Client: The feature of this site that catches my eye is an aspartate in a target loop, because the starting model holds it with two arginines from the heavy chain. The target is the autoproteolytic subunit of the translesion, error-prone DNA polymerase V from Xanthomonadaceae, and the binder is an antibody Fv. Here are the chains.

Target: MNMRVACGFPSPAEDFQSGPMSLTDLVVRNPTATFYATAEGESMEGFDIHDGDTLVLDRSIDAQDGDICLVVWDGGLLVKQLYARQGTVRLLSGHPDHPPIELGDGEELHVWGVVTWSFRKHFKRKA

Starting binder, heavy then light chain: VH: EVQLQQSGAELVKPGASVKLSCTASGFKTPLTHVHWVKQRPEQGLEWIGRIDTIFGDTRYDPKFQGKATITADTSSNSAYLQVSSLTSEDTAVYYCARPPQVLSSLEYWGQGTSVTVSS VL: DIQMTQTTSSLSASLGDRVTISCRASQDIGDYLNWYQQKPDGTVKLLIYYASDLYSGVPSRFSGSGSGTDYSLTISNLEQEDVATYFCQQTYSYIFTFGGGTKLEIK

Predicted starting complex, target first:
Amino acid sequence: MNMRVACGFPSPAEDFQSGPMSLTDLVVRNPTATFYATAEGESMEGFDIHDGDTLVLDRSIDAQDGDICLVVWDGGLLVKQLYARQGTVRLLSGHPDHPPIELGDGEELHVWGVVTWSFRKHFKRKA
Amino acid sequence: EVQLQQSGAELVKPGASVKLSCTASGFKTPLTHVHWVKQRPEQGLEWIGRIDTIFGDTRYDPKFQGKATITADTSSNSAYLQVSSLTSEDTAVYYCARPPQVLSSLEYWGQGTSVTVSS
Amino acid sequence: DIQMTQTTSSLSASLGDRVTISCRASQDIGDYLNWYQQKPDGTVKLLIYYASDLYSGVPSRFSGSGSGTDYSLTISNLEQEDVATYFCQQTYSYIFTFGGGTKLEIK
């Protein structure tokens, strides 16, 4: 059973309910192209992605301007927002202390996958 | 300078299959995505699908799932479109096109391959 | 599927004219829209991407505008070489779709 919960003051008149929802139905559009990763570190907080969050990646999506992507850059894997406007390609950090990475002529960018969802566990006690 | 060269015109019978080729030359970056587009006579453009030539991942418009098969051969810098179980509705010009890796805009287009299905 | 509609299938204009070609999406596509030119010989070229960004080497008399569901391609100072069919395309969804095309002829 799905419920809507207002943030702030509870609403007794809130009676909208949806039928059962599988998390897979929500986040998986192409199962053979869907992958999961665990976010590490703080560099992604500008994307509201925090250490320990589960990321859903979809390799069937072609990355475009504004997408948050897992990219292969300088021998490593980075989560960046893609800027691709007016003939310019940049990889934007989600953290103010990290300047954009500018792609020059002949520099190779590999987008491994597009980040479609992030999930954060709040309950910390072990059952 | 940069070019997508497509294979020549095909005249084929109903029920057969045809395999079209698209070969890239003159590009400074690896051939990563290749798209295929269909245009029936006197009609508009239809997106068939695309392949990521590095990983082999494909995506198709559902209308072409099972009808079209896109493959690639990175050693020859080529992509292929196979169209099976041909009918008169498959008579068309077929284009290959390449986007920049980080855009979905079709920057470069091949010259097109005419396929005629006649009984 | 997202449907792309170009209600004008053909139009005629004079050299030097300003023409506008419309494209409407069945839903908001977030400016993920391209414009292409297909010459009579079948040659296809990219003109505009992301609704308004001019592709490298395309004459500045071409411009794109719009947002949400309604988009336009404008050609100012029409020239003979602009005789072509113009297609919009959305890339917002997993399935890309084209408009039906607008054929432009010179009177």
């Amino acid at each position: 059973m799905n419920m809507r919960v207002a943030c702030g003051f509870p609403s007794p008149a809130e009676d909208f309910q949806s039928g059962p929802m599988s998390l897979t139905d929500l986040v998986v559009r192409n199962p053979t192209a869907t992958f999961y990763a665990t976010a590490e570190g703080e560099s992604m907080e500008g994307f509201d992605i925090h250490d320990g969050d589960t990321l859903v990646l979809d390799r069937s999506i072609d990355a475009q301007d504004g997408d948050i992507c897992l990219v292969v850059w300088d021998g490593g894997l980075l989560v960046k927002q893609l800027y691709a406007r007016q003939g310019t390609v940049r990889l934007l950090s989600g953290h103010p202390d990290h300047p954009p990475i500018e792609l020059g002529d002949g520099e190779e960018l590999h987008v491994w996958g597009v980040v479609t969802w992030s999930f954060r566990k709040h309950f910390k006690r072990k059952a | 300078e940069v070019q997508l060269q497509q294979s020549g015109a095909e005249l084929v019978k109903p029920g057969a299959s045809v395999k079209l080729s698209c070969t890239a030359s003159g590009f400074k970056t690896p051939l990563t995505h290749v798209h295929w587009v269909k245009q029936r006579p006197e009609q508009g453009l239809e997106w068939i699908g695309r392949i990521d030539t590095i990983f082999g991942d494909t995506r198709y418009d559902p209308k072409f799932q099972g009808k079209a098969t896109i493959t690639a051969d990175t050693s020859s810098n080529s992509a292929y479109l196979q169209v099976s179980s041909l009918t008169s509705e498959d008579t068309a010009v077929y284009y290959c096109a390449r986007p920049p890796q980080v855009l979905s805009s079709l920057e470069y287009w091949g010259q097109g391959t005419s396929v005629t299905v006649s009984s | 599927d997202i449907q792309m509609t170009q209600t004008t299938s053909s139009l005629s204009a004079s050299l030097g004219d300003r023409v506008t070609i419309s494209c409407r999406a069945s839903q908001d596509i977030g400016d993920y829209l391209n414009w292409y030119q297909q010459k009579p010989d079948g040659t296809v070229k990219l003109l505009i991407y992301y609704a308004s960004d001019l592709y490298s080497g395309v004459p500045s008399r071409f411009s794109g505008s719009g947002s949400g569901t309604d988009y336009s391609l404008t050609i100012s100072n029409l020239e003979q070489e602009d005789v072509a069919t113009y297609f919009c395309q959305q890339t917002y969804s997993y399935i890309f779709t084209f408009g039906g095309g607008t054929k432009l002829e010179i009177k």

Consultant: That aspartate is target Asp62, and the arginines are heavy-chain Arg50 and Arg59. Residues are numbered straight along each chain, not by an antibody scheme. Nothing here is measured: the structures and the outcomes both come from a model's computed judgement of the interface.

Client: Start with heavy-chain S105G. Ser105 sits in the third heavy-chain loop, CDR-H3, and has no lasting contact with the target. What does glycine do there?

Consultant: This variant is predicted to bind better than the starting design, so it becomes the parent. Gly105 makes no lasting target contact either, so the contacts don't explain the gain. Glycine is smaller and more flexible, which may let the loop settle differently, but that is only a guess.

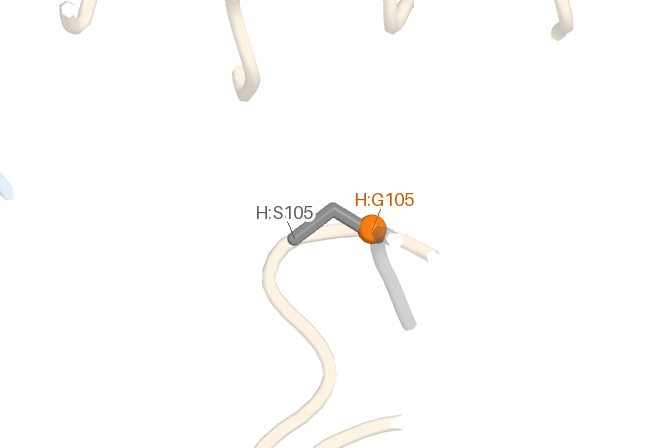
Heavy-chain S105G, with the old side chain in gray and the new residue in orange; no target residue, which would be blue, is close enough to be drawn. Throughout, dashed lines are the polar contacts of just the one model drawn; the text goes by what most predictions agree on, which may be fewer bonds.

Client: Next, heavy-chain D57I in CDR-H2. In the parent, Asp57 rests against target Ala33. Does a greasy side chain suit that spot?

Consultant: The edit is computed to be neutral, and the parent stays. Ile57 lies against target Thr32, Ala33 and Ser60, while heavy-chain Arg50 loses its packing on Ser60. Two hydrogen bonds also appear, from heavy-chain Thr29 to target Glu108 and from heavy-chain His33 to the backbone of target Arg59. The likely reading is that the extra nonpolar contact roughly offsets what the charged residue offered.

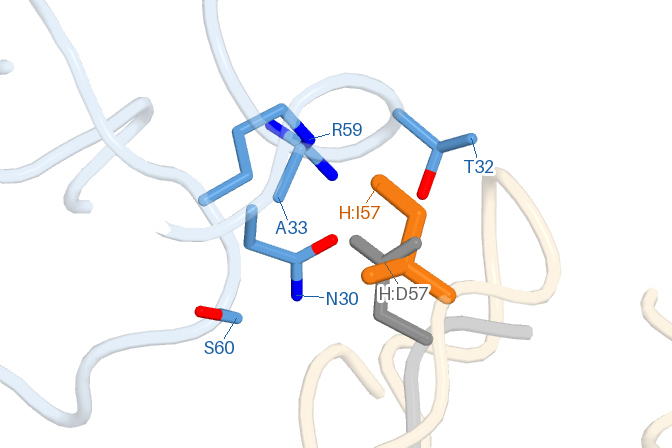
Heavy-chain D57I beside target Asn30, Thr32, Ala33, Arg59 and Ser60.

Client: Two positions earlier is heavy-chain Phe55, whose ring packs on target Arg59. What about F55D, which puts an acid opposite that arginine?

Consultant: It is a poorer predicted binder, so the parent is kept. Asp55 does form a salt bridge with target Arg59, and heavy-chain Asp57 picks up a hydrogen bond to target Asn30. Even so, the small acid probably can't make up for the aromatic surface that is lost.

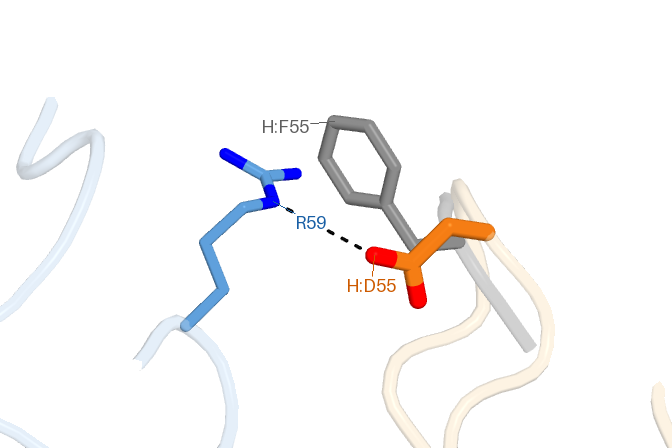
Heavy-chain F55D facing target Arg59.

Client: Over to the light chain and D53N, in CDR-L2. Asp53 packs on target Arg85 and Gln86, forms a salt bridge with Arg85 and hydrogen-bonds to the backbone of Gln86. Asparagine is nearly the same size but neutral.

Consultant: The edit is predicted to diminish binding by a wide margin, and the parent is unchanged. The model can't place Asn53 with any confidence, so its contacts are unknown. The loss of negative charge opposite Arg85 is the likeliest cause.

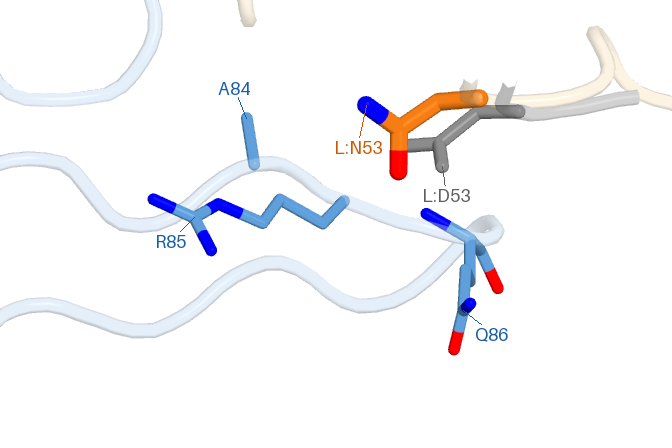
Light-chain D53N near target Ala84, Arg85 and Gln86.

Client: Now light-chain T91V, in CDR-L3. Thr91 holds target Gln64 twice, with one hydrogen bond from its backbone and another from its side chain. Valine has a similar shape but no hydroxyl.

Consultant: This variant is computed to be strongly unfavorable, so the parent stands. Val91 keeps the backbone hydrogen bond and packs on Gln64, but the side-chain hydrogen bond is gone. A salt bridge between heavy-chain Asp52 and target Arg59 disappears too. Leaving polar Gln64 without its side-chain partner probably accounts for much of the drop.

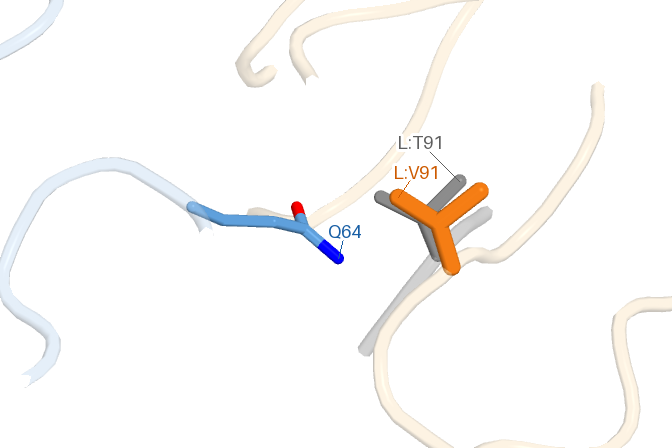
Light-chain T91V against target Gln64.

Client: What of light-chain Y50D? Tyr50, in CDR-L2, packs on target Arg85, and an acid there could in principle attract the arginine.

Consultant: Binding is predicted to be far worse, and the parent carries on. Asp50 has no reliable position in the model, so no pairing with Arg85 can be claimed. The likely cost is the tyrosine's large aromatic surface, which a short acid can't replace.

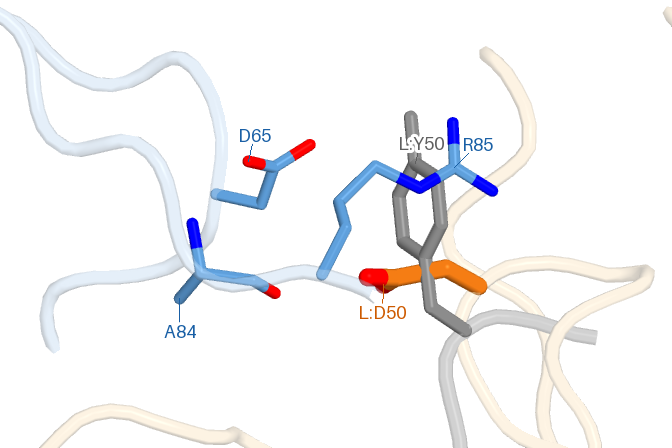
Light-chain Y50D near target Asp65, Ala84 and Arg85.

Client: Back to heavy-chain Phe55, still packed on target Arg59. How does F55L fare, which stays nonpolar but gives up the ring?

Consultant: It is predicted to bind worse than the parent, which remains in place. Leu55 still packs on Arg59 and also reaches target Phe35, so contact as such isn't what is missing. Leucine has no aromatic face to set against the arginine's positive charge, and that may be the difference.

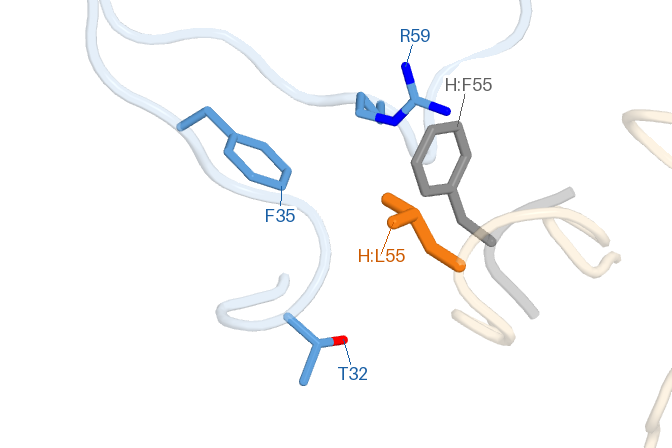
Heavy-chain F55L with target Thr32, Phe35 and Arg59.

Client: Then heavy-chain H35Y, in CDR-H1. His35 only grazes target Asp62, the aspartate we began with.

Consultant: The edit is predicted to boost binding, and this variant becomes the new parent. Tyr35 forms a hydrogen bond to Asp62. A neutral, polar hydroxyl is a natural partner for a carboxylate, which plausibly explains the gain.

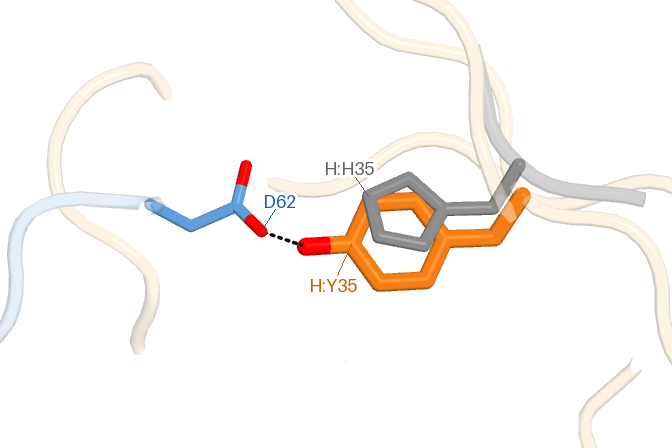
Heavy-chain H35Y reaching toward target Asp62.

Client: Light-chain Thr91 again, with its backbone and side-chain hydrogen bonds to target Gln64. This time the edit is T91L, to a larger aliphatic residue.

Consultant: A much poorer predicted binder, so the parent holds. Leu91 retains only the backbone hydrogen bond. Elsewhere, heavy-chain Val102 gains packing on target Leu109, but heavy-chain Arg50 loses its packing on Ser60, and two salt bridges vanish: heavy-chain Asp52 with target Arg59, and heavy-chain Arg59 with target Asp62. As with valine, the missing polar group is the likely root.

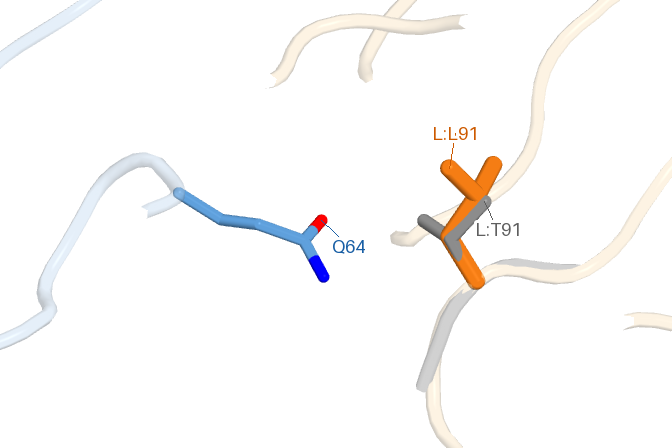
Light-chain T91L against target Gln64.

Client: And light-chain D53G? Asp53 still has its salt bridge to target Arg85 and its hold on Gln86, and glycine removes the side chain altogether.

Consultant: This one is computed to be unfavorable, and the parent stays as it is. Gly53 makes no lasting target contact, and heavy-chain Arg50 loses its packing on Ser60. Losing the charge opposite Arg85 again fits the result. The contacts don't show why the drop is smaller than with asparagine.

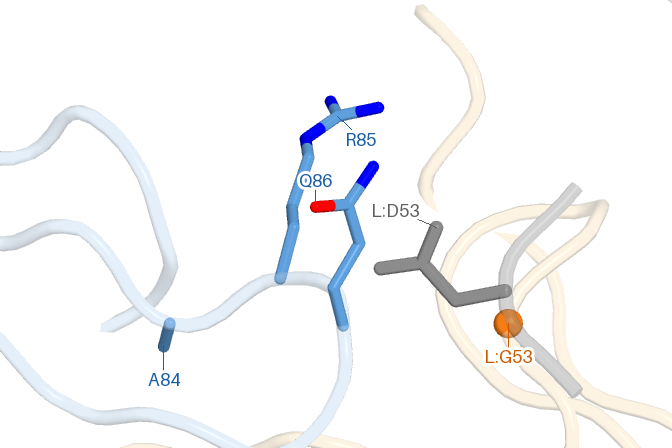
Light-chain D53G near target Ala84, Arg85 and Gln86.

Client: Return to heavy-chain position 35, where Tyr35 now hydrogen-bonds to target Asp62. Would Y35R, with a full positive charge, hold it differently?

Consultant: The variant is predicted to bind worse, so tyrosine remains in the parent. Arg35 does make a salt bridge with Asp62, but heavy-chain Leu103 loses its packing on that same residue. Heavy-chain Arg50 and Arg59 already bring positive charge to this spot, so a third arginine may add more repulsion than attraction.

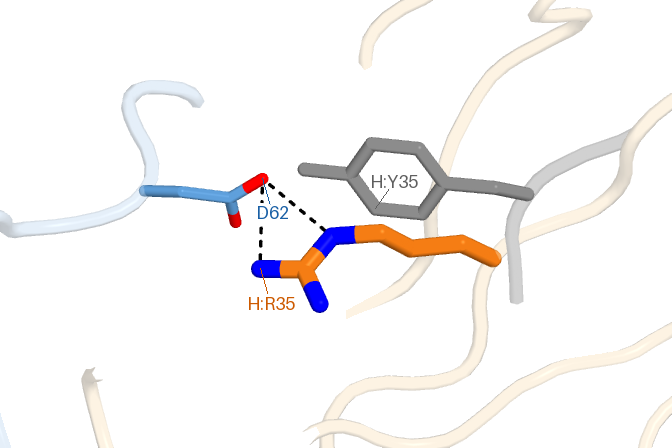
Heavy-chain Y35R at target Asp62.

Client: Heavy-chain Phe55 once more, packed on target Arg59. The edit is F55E, an acid one carbon longer than aspartate.

Consultant: No real change is predicted, and the parent keeps its phenylalanine. Glu55 packs on Arg59 and forms a salt bridge with it, and the backbone of heavy-chain Thr58 gains a hydrogen bond to target Asn30. The longer acid seems to combine charge with enough contact to stand in for the ring.

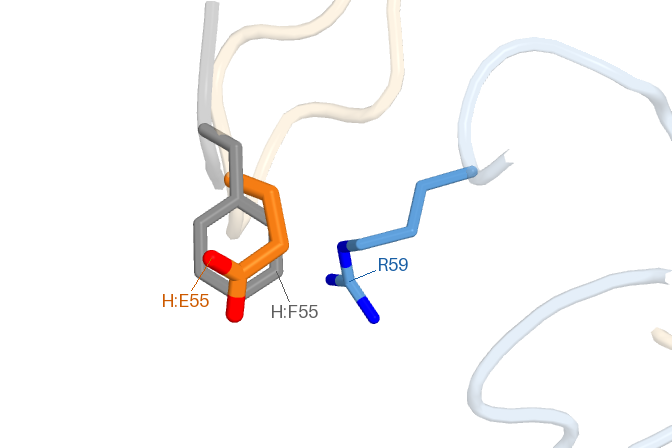
Heavy-chain F55E facing target Arg59.

Client: In CDR-H3 there is heavy-chain Q101E. In the parent, Gln101 makes only marginal contact with target Ala63, Leu109 and Val111.

Consultant: It is a better predicted binder and takes over as the parent. Glu101 packs on target His110, hydrogen-bonds to it, and forms another hydrogen bond to the backbone of Val111. The hydrogen bond from the backbone of heavy-chain Thr58 to target Asn30 appears here too. An acid beside a histidine is a sensible polar match, which probably helps.

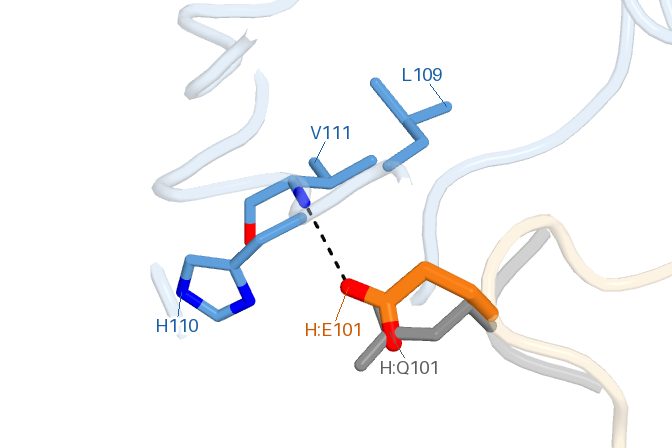
Heavy-chain Q101E with target Leu109, His110 and Val111.

Client: With that new parent, heavy-chain F55D is tried again. Phe55 still packs on target Arg59. Does the changed background matter?

Consultant: Binding is predicted to be far worse, a bigger drop than in the earlier background, and the parent stays. Asp55 again pairs with Arg59, but the salt bridges from heavy-chain Asp52 and Asp57 to that arginine are lost, as is the packing of heavy-chain Tyr35 on Asp62. New contacts elsewhere, from heavy-chain Thr29, His33 and Asp57, don't compensate. The acids may be competing for one arginine.

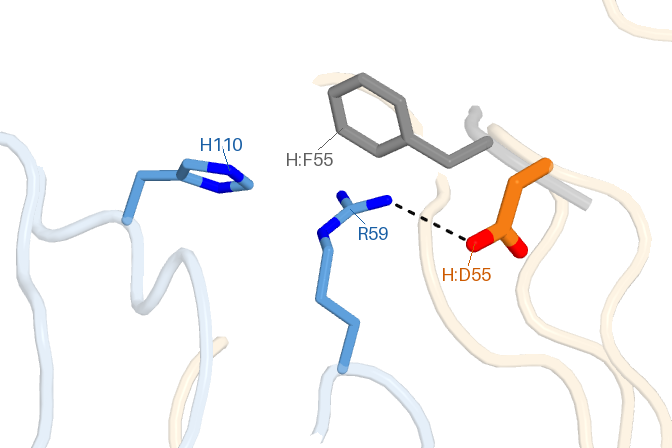
Heavy-chain F55D in the newer parent, with target Arg59 and His110.

Client: Heavy-chain Thr58, in CDR-H2, touches target Asn30 through a backbone hydrogen bond. What does T58Y do?

Consultant: It is computed to be highly unfavorable, so the parent is retained. Tyr58 has no lasting target contact. Heavy-chain Asp52 also loses its salt bridge with Arg59, and Glu101 loses both its packing on His110 and its hydrogen bond to it. The much bulkier side chain may not fit without disturbing its surroundings.

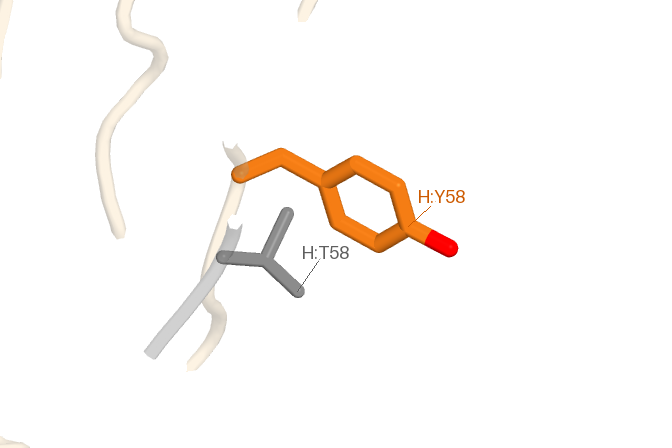
Heavy-chain T58Y, with no target residue close enough to be drawn.

Client: Light-chain Y49S is a framework edit, just outside the loops. Tyr49 hydrogen-bonds to the backbone of target Gly87.

Consultant: The variant is predicted to bind about as well as the parent, which is kept. Ser49 makes no lasting contact, and light-chain Tyr50 loses its packing on target Gln64. The small effect suggests that the tyrosine's hydrogen bond adds little, though the contacts alone don't settle it.

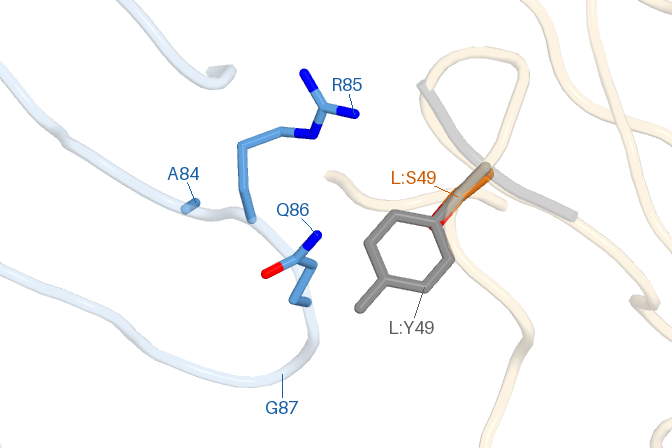
Light-chain Y49S near target Ala84, Arg85, Gln86 and Gly87.

Client: Where does that leave the best design?

Consultant: It is the current parent, which carries heavy-chain S105G, H35Y and Q101E. It is predicted to bind far better than the starting design.

Final binder, heavy then light chain: VH: EVQLQQSGAELVKPGASVKLSCTASGFKTPLTHVYWVKQRPEQGLEWIGRIDTIFGDTRYDPKFQGKATITADTSSNSAYLQVSSLTSEDTAVYYCARPPEVLSGLEYWGQGTSVTVSS VL: DIQMTQTTSSLSASLGDRVTISCRASQDIGDYLNWYQQKPDGTVKLLIYYASDLYSGVPSRFSGSGSGTDYSLTISNLEQEDVATYFCQQTYSYIFTFGGGTKLEIK

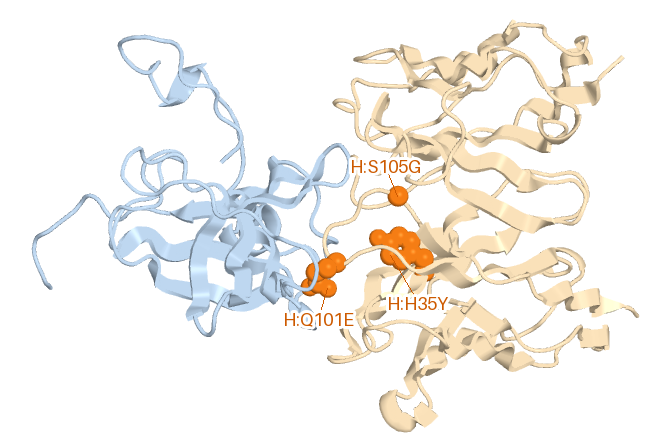
The whole final complex, target in pale blue and binder in pale orange, with the side chains that differ from the start as orange spheres.

Client: So what does this target want from a binder?

Consultant: On the light chain, the predictions favor an acid at position 53 for target Arg85, a large aromatic at 50, and threonine at 91, whose side chain hydrogen-bonds to Gln64. Avoid neutral replacements at 53, a short acid at 50 and purely aliphatic side chains at 91.

On the heavy chain, they favor tyrosine at 35 for Asp62, where a further arginine scores less well, and glutamate at 101 for His110. Position 55 needs reach over target Arg59: phenylalanine or glutamate serves, while leucine and especially aspartate do not. Keep threonine at 58 rather than a bulky tyrosine.

Heavy-chain 57 and light-chain 49 look tolerant of the single change tried at each. Glycine at heavy-chain 105 is favored for reasons the contacts don't reveal. Heavy-chain Arg50 and Arg59 hold Asp62 in the final model, but neither was varied, so their importance is inferred. The broader lesson is that matching charge isn't enough: the side chain must also have the size to keep its contacts and leave its neighbors' intact.